Side-chain replacements in a minibinder for a DUF1499 protein

The target was a DUF1499 domain-containing protein from Oceanospirillaceae.

Target sequence: MPKLGVQNSLLEACPSSPKCVSSQASDEAHYIEPIKATGSVSAVKKDLLTILEGIERTVITSAEGNYVRAECASKVFGFVDDIEFLIINVDNSDDVLIHVRSSAREGYFDFGVNRKRIESIRQQMTSMAKSN

Starting binder sequence: QLDFRDLDPDSRRALAILSDIAREHGDESARRAARRLRRFFLSGNPRAARRVYRRALRRFRREKRQ

Here is the predicted structure of the unmutated complex.
Amino acid sequence: MPKLGVQNSLLEACPSSPKCVSSQASDEAHYIEPIKATGSVSAVKKDLLTILEGIERTVITSAEGNYVRAECASKVFGFVDDIEFLIINVDNSDDVLIHVRSSAREGYFDFGVNRKRIESIRQQMTSMAKSN
Amino acid sequence: QLDFRDLDPDSRRALAILSDIAREHGDESARRAARRLRRFFLSGNPRAARRVYRRALRRFRREKRQ
């Protein structure tokens, strides 16, 4: 069972396979930009939870403090991807940064599913902020 | 590329797993399952595709334990 969660403000590293993206990865293949948002950690977390609750086959499994974890199952074959978020303040700013990790549990390739998921969530976060 | 336009990522992940089993372990049963899986995608039969995949994976896991 893969180790997930937060230690010292770090999400778990990606495995060597390309089925994972992380905003804390140092290599281009796994790297994805963290999500930038405006507001308090609690307000941004609330928006994030609302978005996650609206995504099909997605279950929020943890939402403690500034850490959020969800599982997303694919429609036909039931492949589970683990999605993690760590929301931190940007020093002396009204902005927060959402570090992300999204990874398939099975297989070697995810064919871009995890990267596309994070980009979709980024877009939804932007759209929600404009409505607020 | 034809594979991206013809198959969604869910289907590609399942096919990739079966293809890896067939190639890395010489598993002809997995290769046949991958071919059947492709046909079910083209015919729009996801329940049959899921059944083929699960049966093939279960068979491989049993044989590997022996």

All structures and binding effects described here were predicted by computation, and none was measured in an experiment.

The first design made the replacements Arg12→Gln + Ala16→Ser in the starting binder, and computed binding went up. Both positions lay in the binder's first helix and rested against target Phe111 before and after. The pair removed a positive charge and added a small hydroxyl group beside that ring, but the unchanged contacts did not explain the gain. This design became the parent, the basis for further replacements.

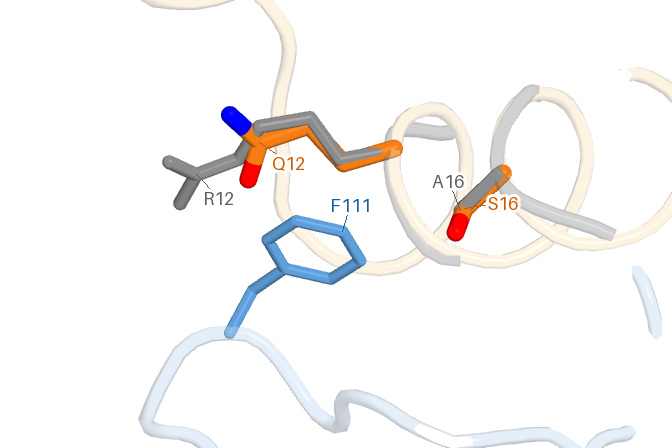
Arg12→Gln + Ala16→Ser beside target Phe111, with old side chains in gray, new ones in orange and target residues in blue. Throughout, dashed lines are the polar contacts of just the one model drawn; the discussion ignores those that don't recur across predictions.

With Ser16→Lys + Ala49→Leu + Arg50→Asn, computed binding went down sharply. Lys16 reached target Phe109 as well as Phe111. In the binder's third helix, Leu49 stayed against target Phe77, while Asn50 kept a hydrogen bond to the backbone of target Val76 and also met Phe77. Binder Arg54 even gained a hydrogen bond to the Phe77 backbone. These added contacts left the loss unexplained, although leucine may have been too bulky for the space alanine had filled.

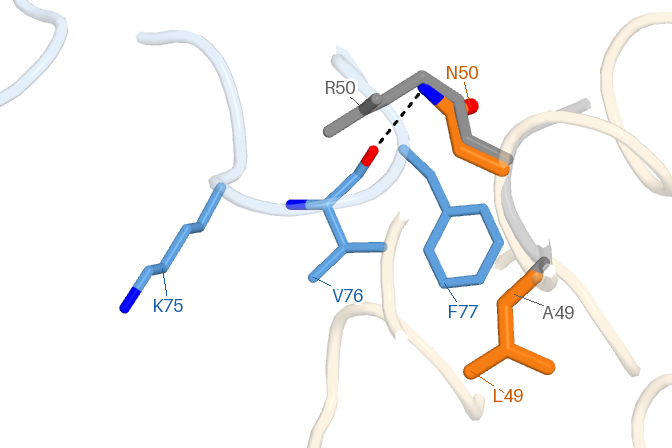
Ala49→Leu + Arg50→Asn near target Lys75, Val76 and Phe77.

Pro9→Phe + Asp10→Glu + Ala14→Met, all in the first helix, sent computed binding far down. In the parent, Pro9 touched target Val113, Ala14 sat against target Phe77 and Phe79, and Asp10 hydrogen-bonded to target Ser74 and the backbone of Lys75, Val76 and Phe77. The new binder could not be placed reliably on the target. Enlarging three neighboring side chains may have crowded the interface, but no single one could be blamed.

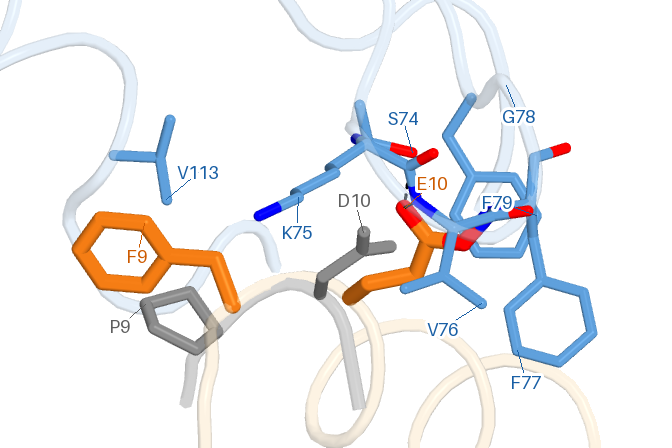
Pro9→Phe + Asp10→Glu with target Ser74 through Phe79 and Val113.

The next design carried Asp10→Thr + Tyr53→Ser, and its computed binding dropped steeply. No dependable complex was predicted. Threonine lacked the carboxylate that had held the target's loop backbone, and serine lacked the ring that the third helix had laid against target Phe77 and Phe79. Either loss could have accounted for the result.

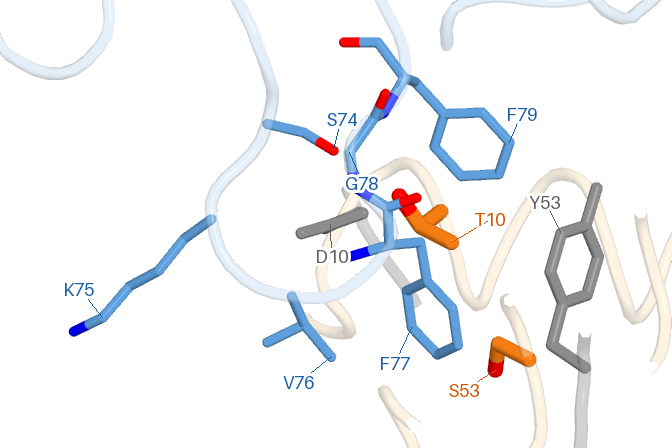
Asp10→Thr + Tyr53→Ser, overlaid on the parent's pose, with target Ser74 through Phe79.

Gln12→Lys + Pro46→Asp left computed binding essentially unchanged. Lys12 lay against target Phe111 as glutamine had, and Asp46, in the third helix, took over proline's contact with target Val76. Both sites seemed to tolerate a charge, perhaps because the charged ends could stay in water. The parent was retained.

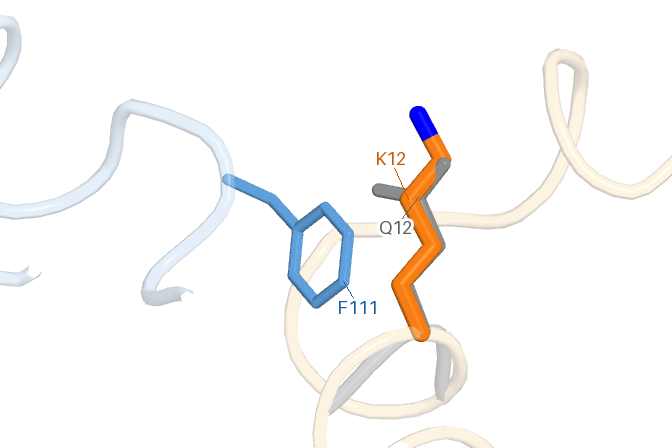
Gln12→Lys next to target Phe111.

After Pro46→Gly + Tyr53→Phe + Arg61→Gln, computed binding went down. Phe53 preserved the contacts with target Phe77 and Phe79, but Gly46, having no side chain, only grazed target Val76. Farther along the third helix, neutral Gln61 gave up the salt bridge that arginine had formed with target Glu106. The losses at binder positions 46 and 61 were the likelier causes.

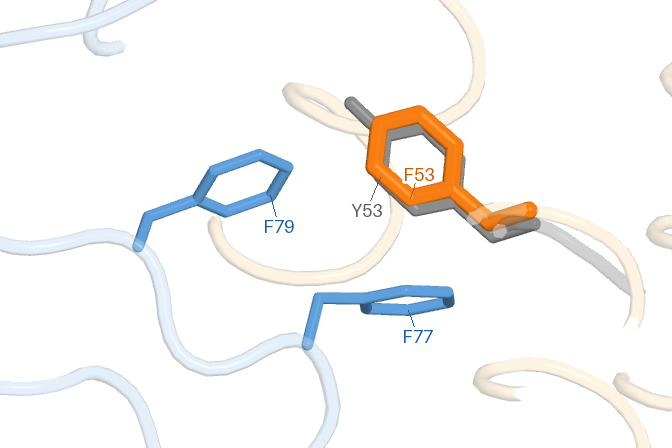
Tyr53→Phe with target Phe77 and Phe79.

Asp10→Glu + Phe41→Leu + Asn45→Asp raised computed binding. Glu10 kept aspartate's hydrogen bonds to target Ser74 and the loop backbone and, being longer by one methylene group, also reached target Phe79. Leu41, in the second helix, maintained the contact with target Phe77, while binder loop position 45 had no lasting contact in either form. The longer reach was a plausible source of the gain, though it was not tested alone. The result also suggested that the earlier design containing Glu10 had suffered from its accompanying replacements. All three changes passed into the new parent.

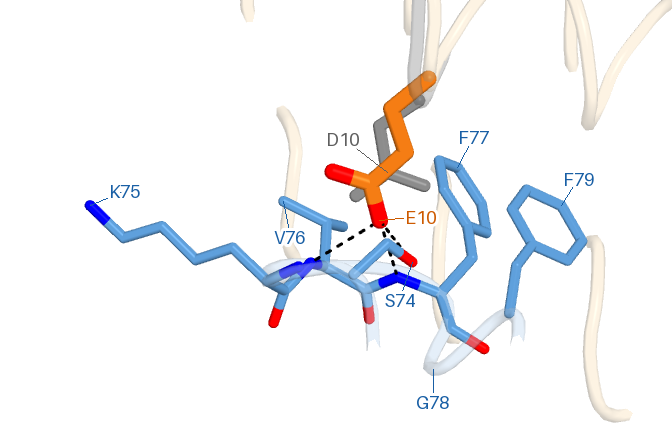
Asp10→Glu alongside target Ser74 through Phe79.

With Phe4→Val + Asp20→Gln, computed binding stayed about level. Val4, in a loop near the binder's amino terminus, lost phenylalanine's contact with target Phe111, and Gln20, in the first helix, lost aspartate's faint contact with target Tyr108. Neither contact appeared to contribute much, and the replacements were not kept.

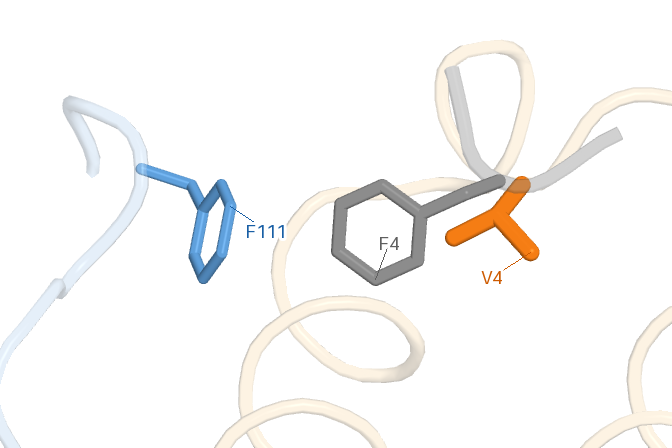
Phe4→Val near target Phe111.

Glu10→Asp + Ser11→Ala + Tyr53→Arg brought a large fall in computed binding, and the binder's placement became uncertain. Aspartate had served at position 10 in earlier parents, and Ser11 had only brushed target Phe77. Suspicion therefore fell mainly on Arg53, which put a flexible, charged side chain where an aromatic ring had met target Phe77 and Phe79.

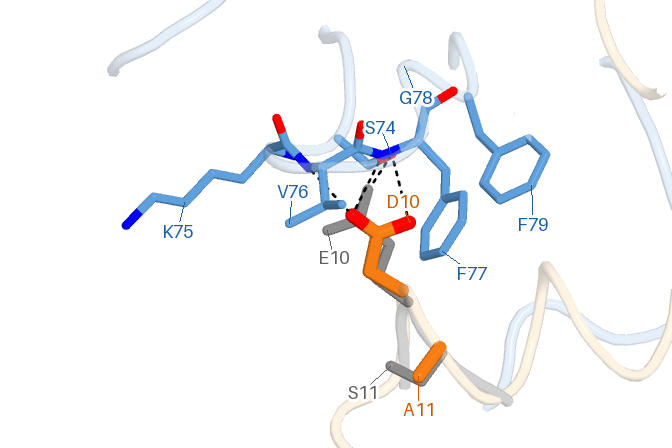
Glu10→Asp + Ser11→Ala beside target Ser74 through Phe79.

When Phe4→Met + Leu37→Phe + Pro46→Arg was tried, computed binding declined. Met4 no longer held target Phe111, and Arg46 scarcely reached target Val76. Phe37, in the second helix, still met target Phe77, but binder Leu41 lost its contact with that ring, and binder Pro9 parted from target Val113. The larger residue at position 37 may have shifted the way the helices sat on the target.

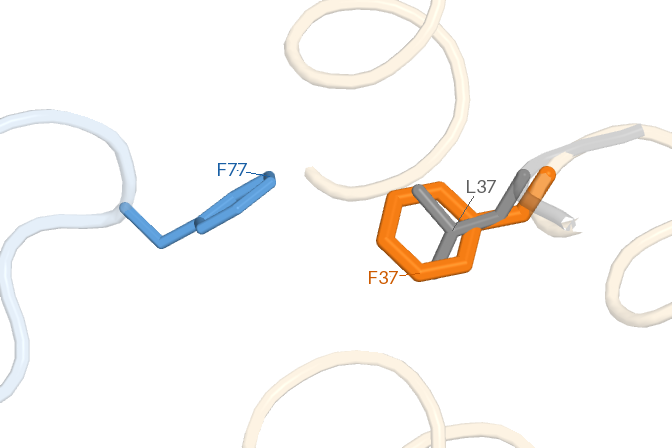
Leu37→Phe next to target Phe77.

Glu10→Asp + Ala49→Leu + Arg50→Val lowered computed binding greatly. Asp10 retained the hydrogen bonds but no longer nestled against target Ser74 or Phe79. Leu49 and Val50 remained on target Phe77 and Val76, respectively, while binder Leu41 lost touch with Phe77. Since earlier parents had accommodated Asp10, crowding at position 49 or the removal of Arg50 probably contributed to so large a drop.

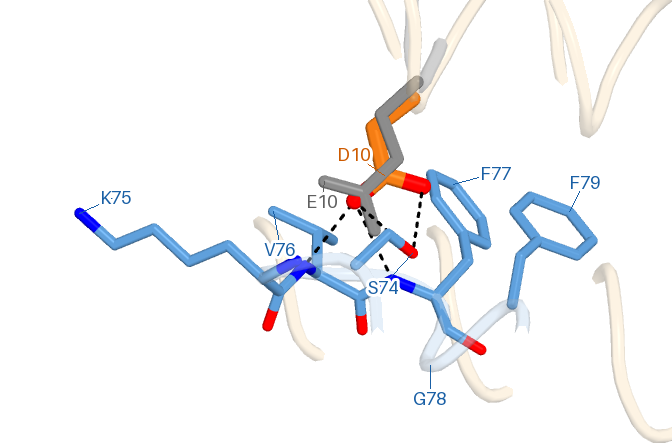
Glu10→Asp with target Ser74 through Phe79.

For Ile17→Val + Ala49→Met + Arg50→Trp, computed binding again went far down. In the first helix, the shorter Val17 kept target Phe79 but lost isoleucine's contacts with target Glu106 and Gly107. Met49 and Trp50 each touched target Val76 and Phe77, yet binder Leu41 once more came away from Phe77. Extra bulk around this target loop seemed to displace existing packing.

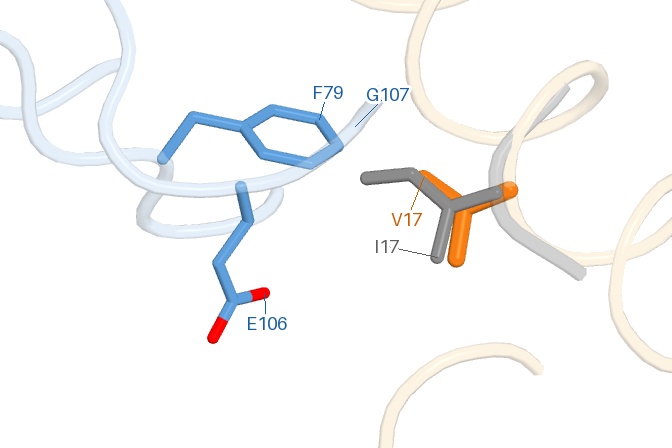
Ile17→Val near target Phe79, Glu106 and Gly107.

Arg13→Tyr + Arg61→Lys caused a steep decline in computed binding. Arg13, in the first helix, had lain against target Phe79, Asp110 and Phe111 and formed a salt bridge with target Asp81. Tyrosine spread farther, onto target Ala104, Glu106, Gly107 and Phe109, and hydrogen-bonded to the backbone of Glu106 and Gly107, but it could not replace the charge pairing. Lys61, though still positive, did not keep the salt bridge to target Glu106, and binder Ile17 also lost that residue. Pairing with the target's acidic side chains apparently mattered more than broader contact.

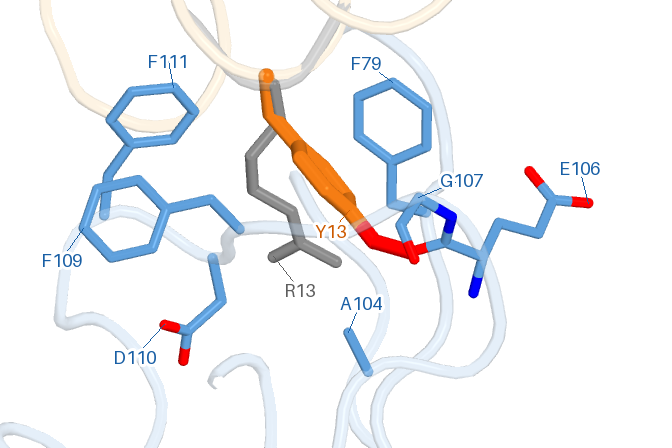
Arg13→Tyr among target Phe79, Ala104, Glu106, Gly107, Phe109, Asp110 and Phe111.

In the design with Ile17→Ala + Arg50→Thr + Tyr53→Lys, computed binding went down by a wide margin. The prediction gave no trustworthy arrangement of the complex. In the parent, Ile17 and Tyr53 had both covered target Phe79, and Arg50 had leaned on target Val76. Shortening two of these side chains and charging the other probably stripped away much of the complementary nonpolar surface.

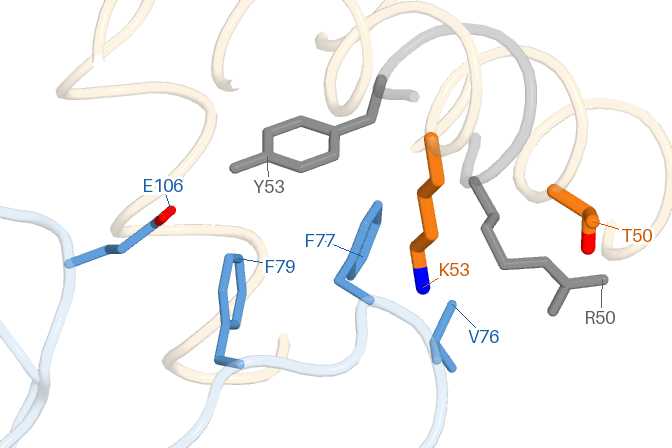
Arg50→Thr + Tyr53→Lys, overlaid on the parent's pose, with target Val76, Phe77, Phe79 and Glu106.

With Asp20→Ile + Pro46→Phe + Tyr53→Phe, computed binding went up. Where Asp20 had only skimmed target Tyr108, Ile20 settled against target Phe109, giving that ring a nonpolar partner. Phe46 offered a broad hydrophobic face to target Val76, and Phe53 held target Phe77 and Phe79 without tyrosine's hydroxyl. Phe53 had also appeared in a design that lost ground, so positions 20 and 46 were plausible contributors, but the credit could not be divided. This design became the parent.

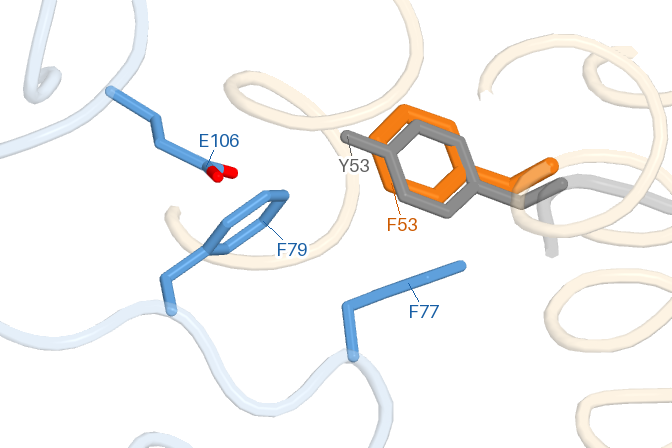
Tyr53→Phe with target Phe77, Phe79 and Glu106.

Glu10→Leu + Gln12→Trp + Ile17→Leu drove computed binding far down and left no reliable model of the complex. The side chain of Leu10 could not accept the hydrogen bonds that glutamate had made with target Ser74 and the loop backbone, a likely cause. A bulky Trp12 beside target Phe111, or the altered branching of Leu17 over target Phe79, might have added to the loss.

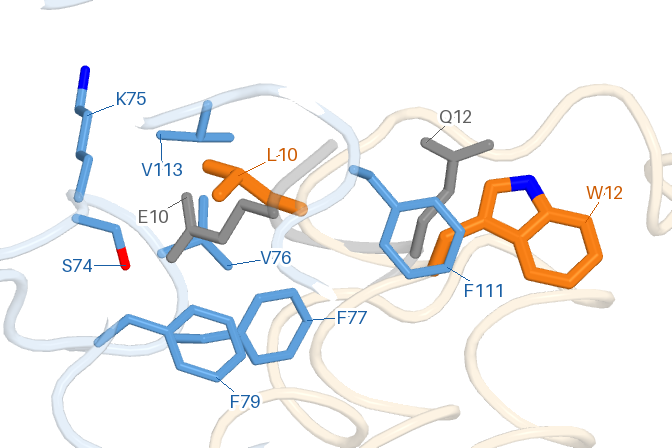
Glu10→Leu + Gln12→Trp with target Ser74 through Phe77, Phe79, Phe111 and Val113.

Following Glu10→Gln + Ala49→Met + Arg50→Ser, computed binding fell heavily, and the binder's position was again unresolved. Glutamine had nearly the shape of glutamate but lacked its charge, which generally strengthens hydrogen bonds to backbone NH groups. However, enlarging Ala49 while replacing Arg50 had already accompanied large losses, so the missing charge was only one possible explanation.

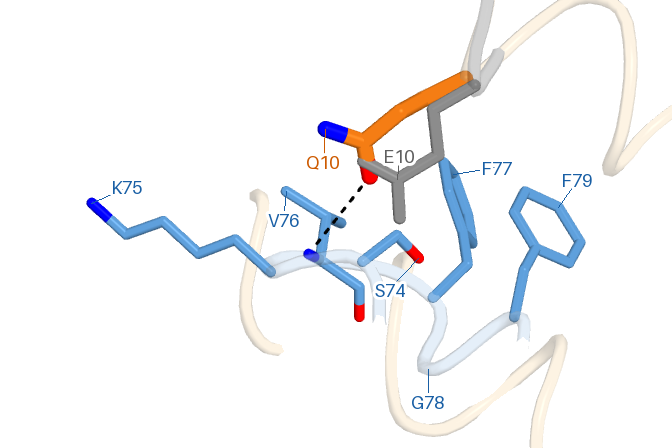
Glu10→Gln beside target Ser74 through Phe79.

The best design overall carried Asp10→Glu + Arg12→Gln + Ala16→Ser + Asp20→Ile + Phe41→Leu + Asn45→Asp + Pro46→Phe + Tyr53→Phe. Its computed binding was far above that of the starting binder, and its interface was predicted with confidence.

Final binder sequence: QLDFRDLDPESQRALSILSIIAREHGDESARRAARRLRRFLLSGDFRAARRVFRRALRRFRREKRQ

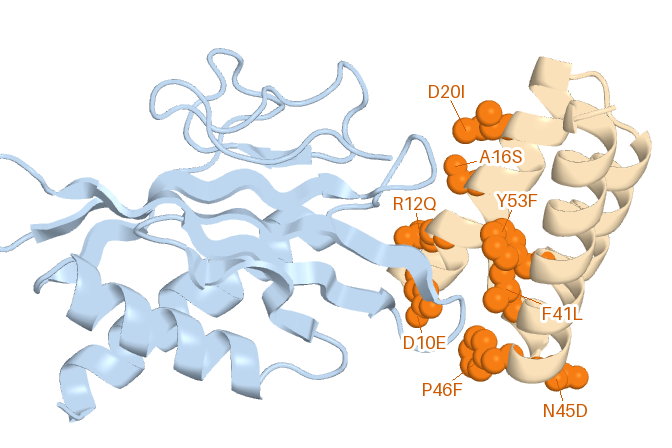
The whole final complex, with the target in pale blue, the binder in pale orange and the side chains that differ from the start as orange spheres.

Taken together, the predictions favored a binder that combined well-placed charges with a closely fitted hydrophobic surface. At binder position 10 they favored a carboxylate, glutamate in the best design, to hold target Ser74 and the backbone from Lys75 to Phe77. They also favored arginines at binder positions 13 and 61, paired with target Asp81 and Glu106. Around target Phe77 and Phe79, the preferred binder surface had an aromatic ring at 53, isoleucine at 17, leucines at 37 and 41, and small alanines at 14 and 49. Binder Phe46 and Arg50 covered target Val76, Ile20 covered target Phe109, and polar residues at 12 and 16 were acceptable beside target Phe111.

The predictions disfavored a neutral residue at binder position 10, a small polar or charged one at 53, a shorter one at 17, added bulk at 14, 37 or 49, and the loss of arginine at 13, 50 or 61. Because every design changed several residues at once, each of these preferences remained an inference from combinations.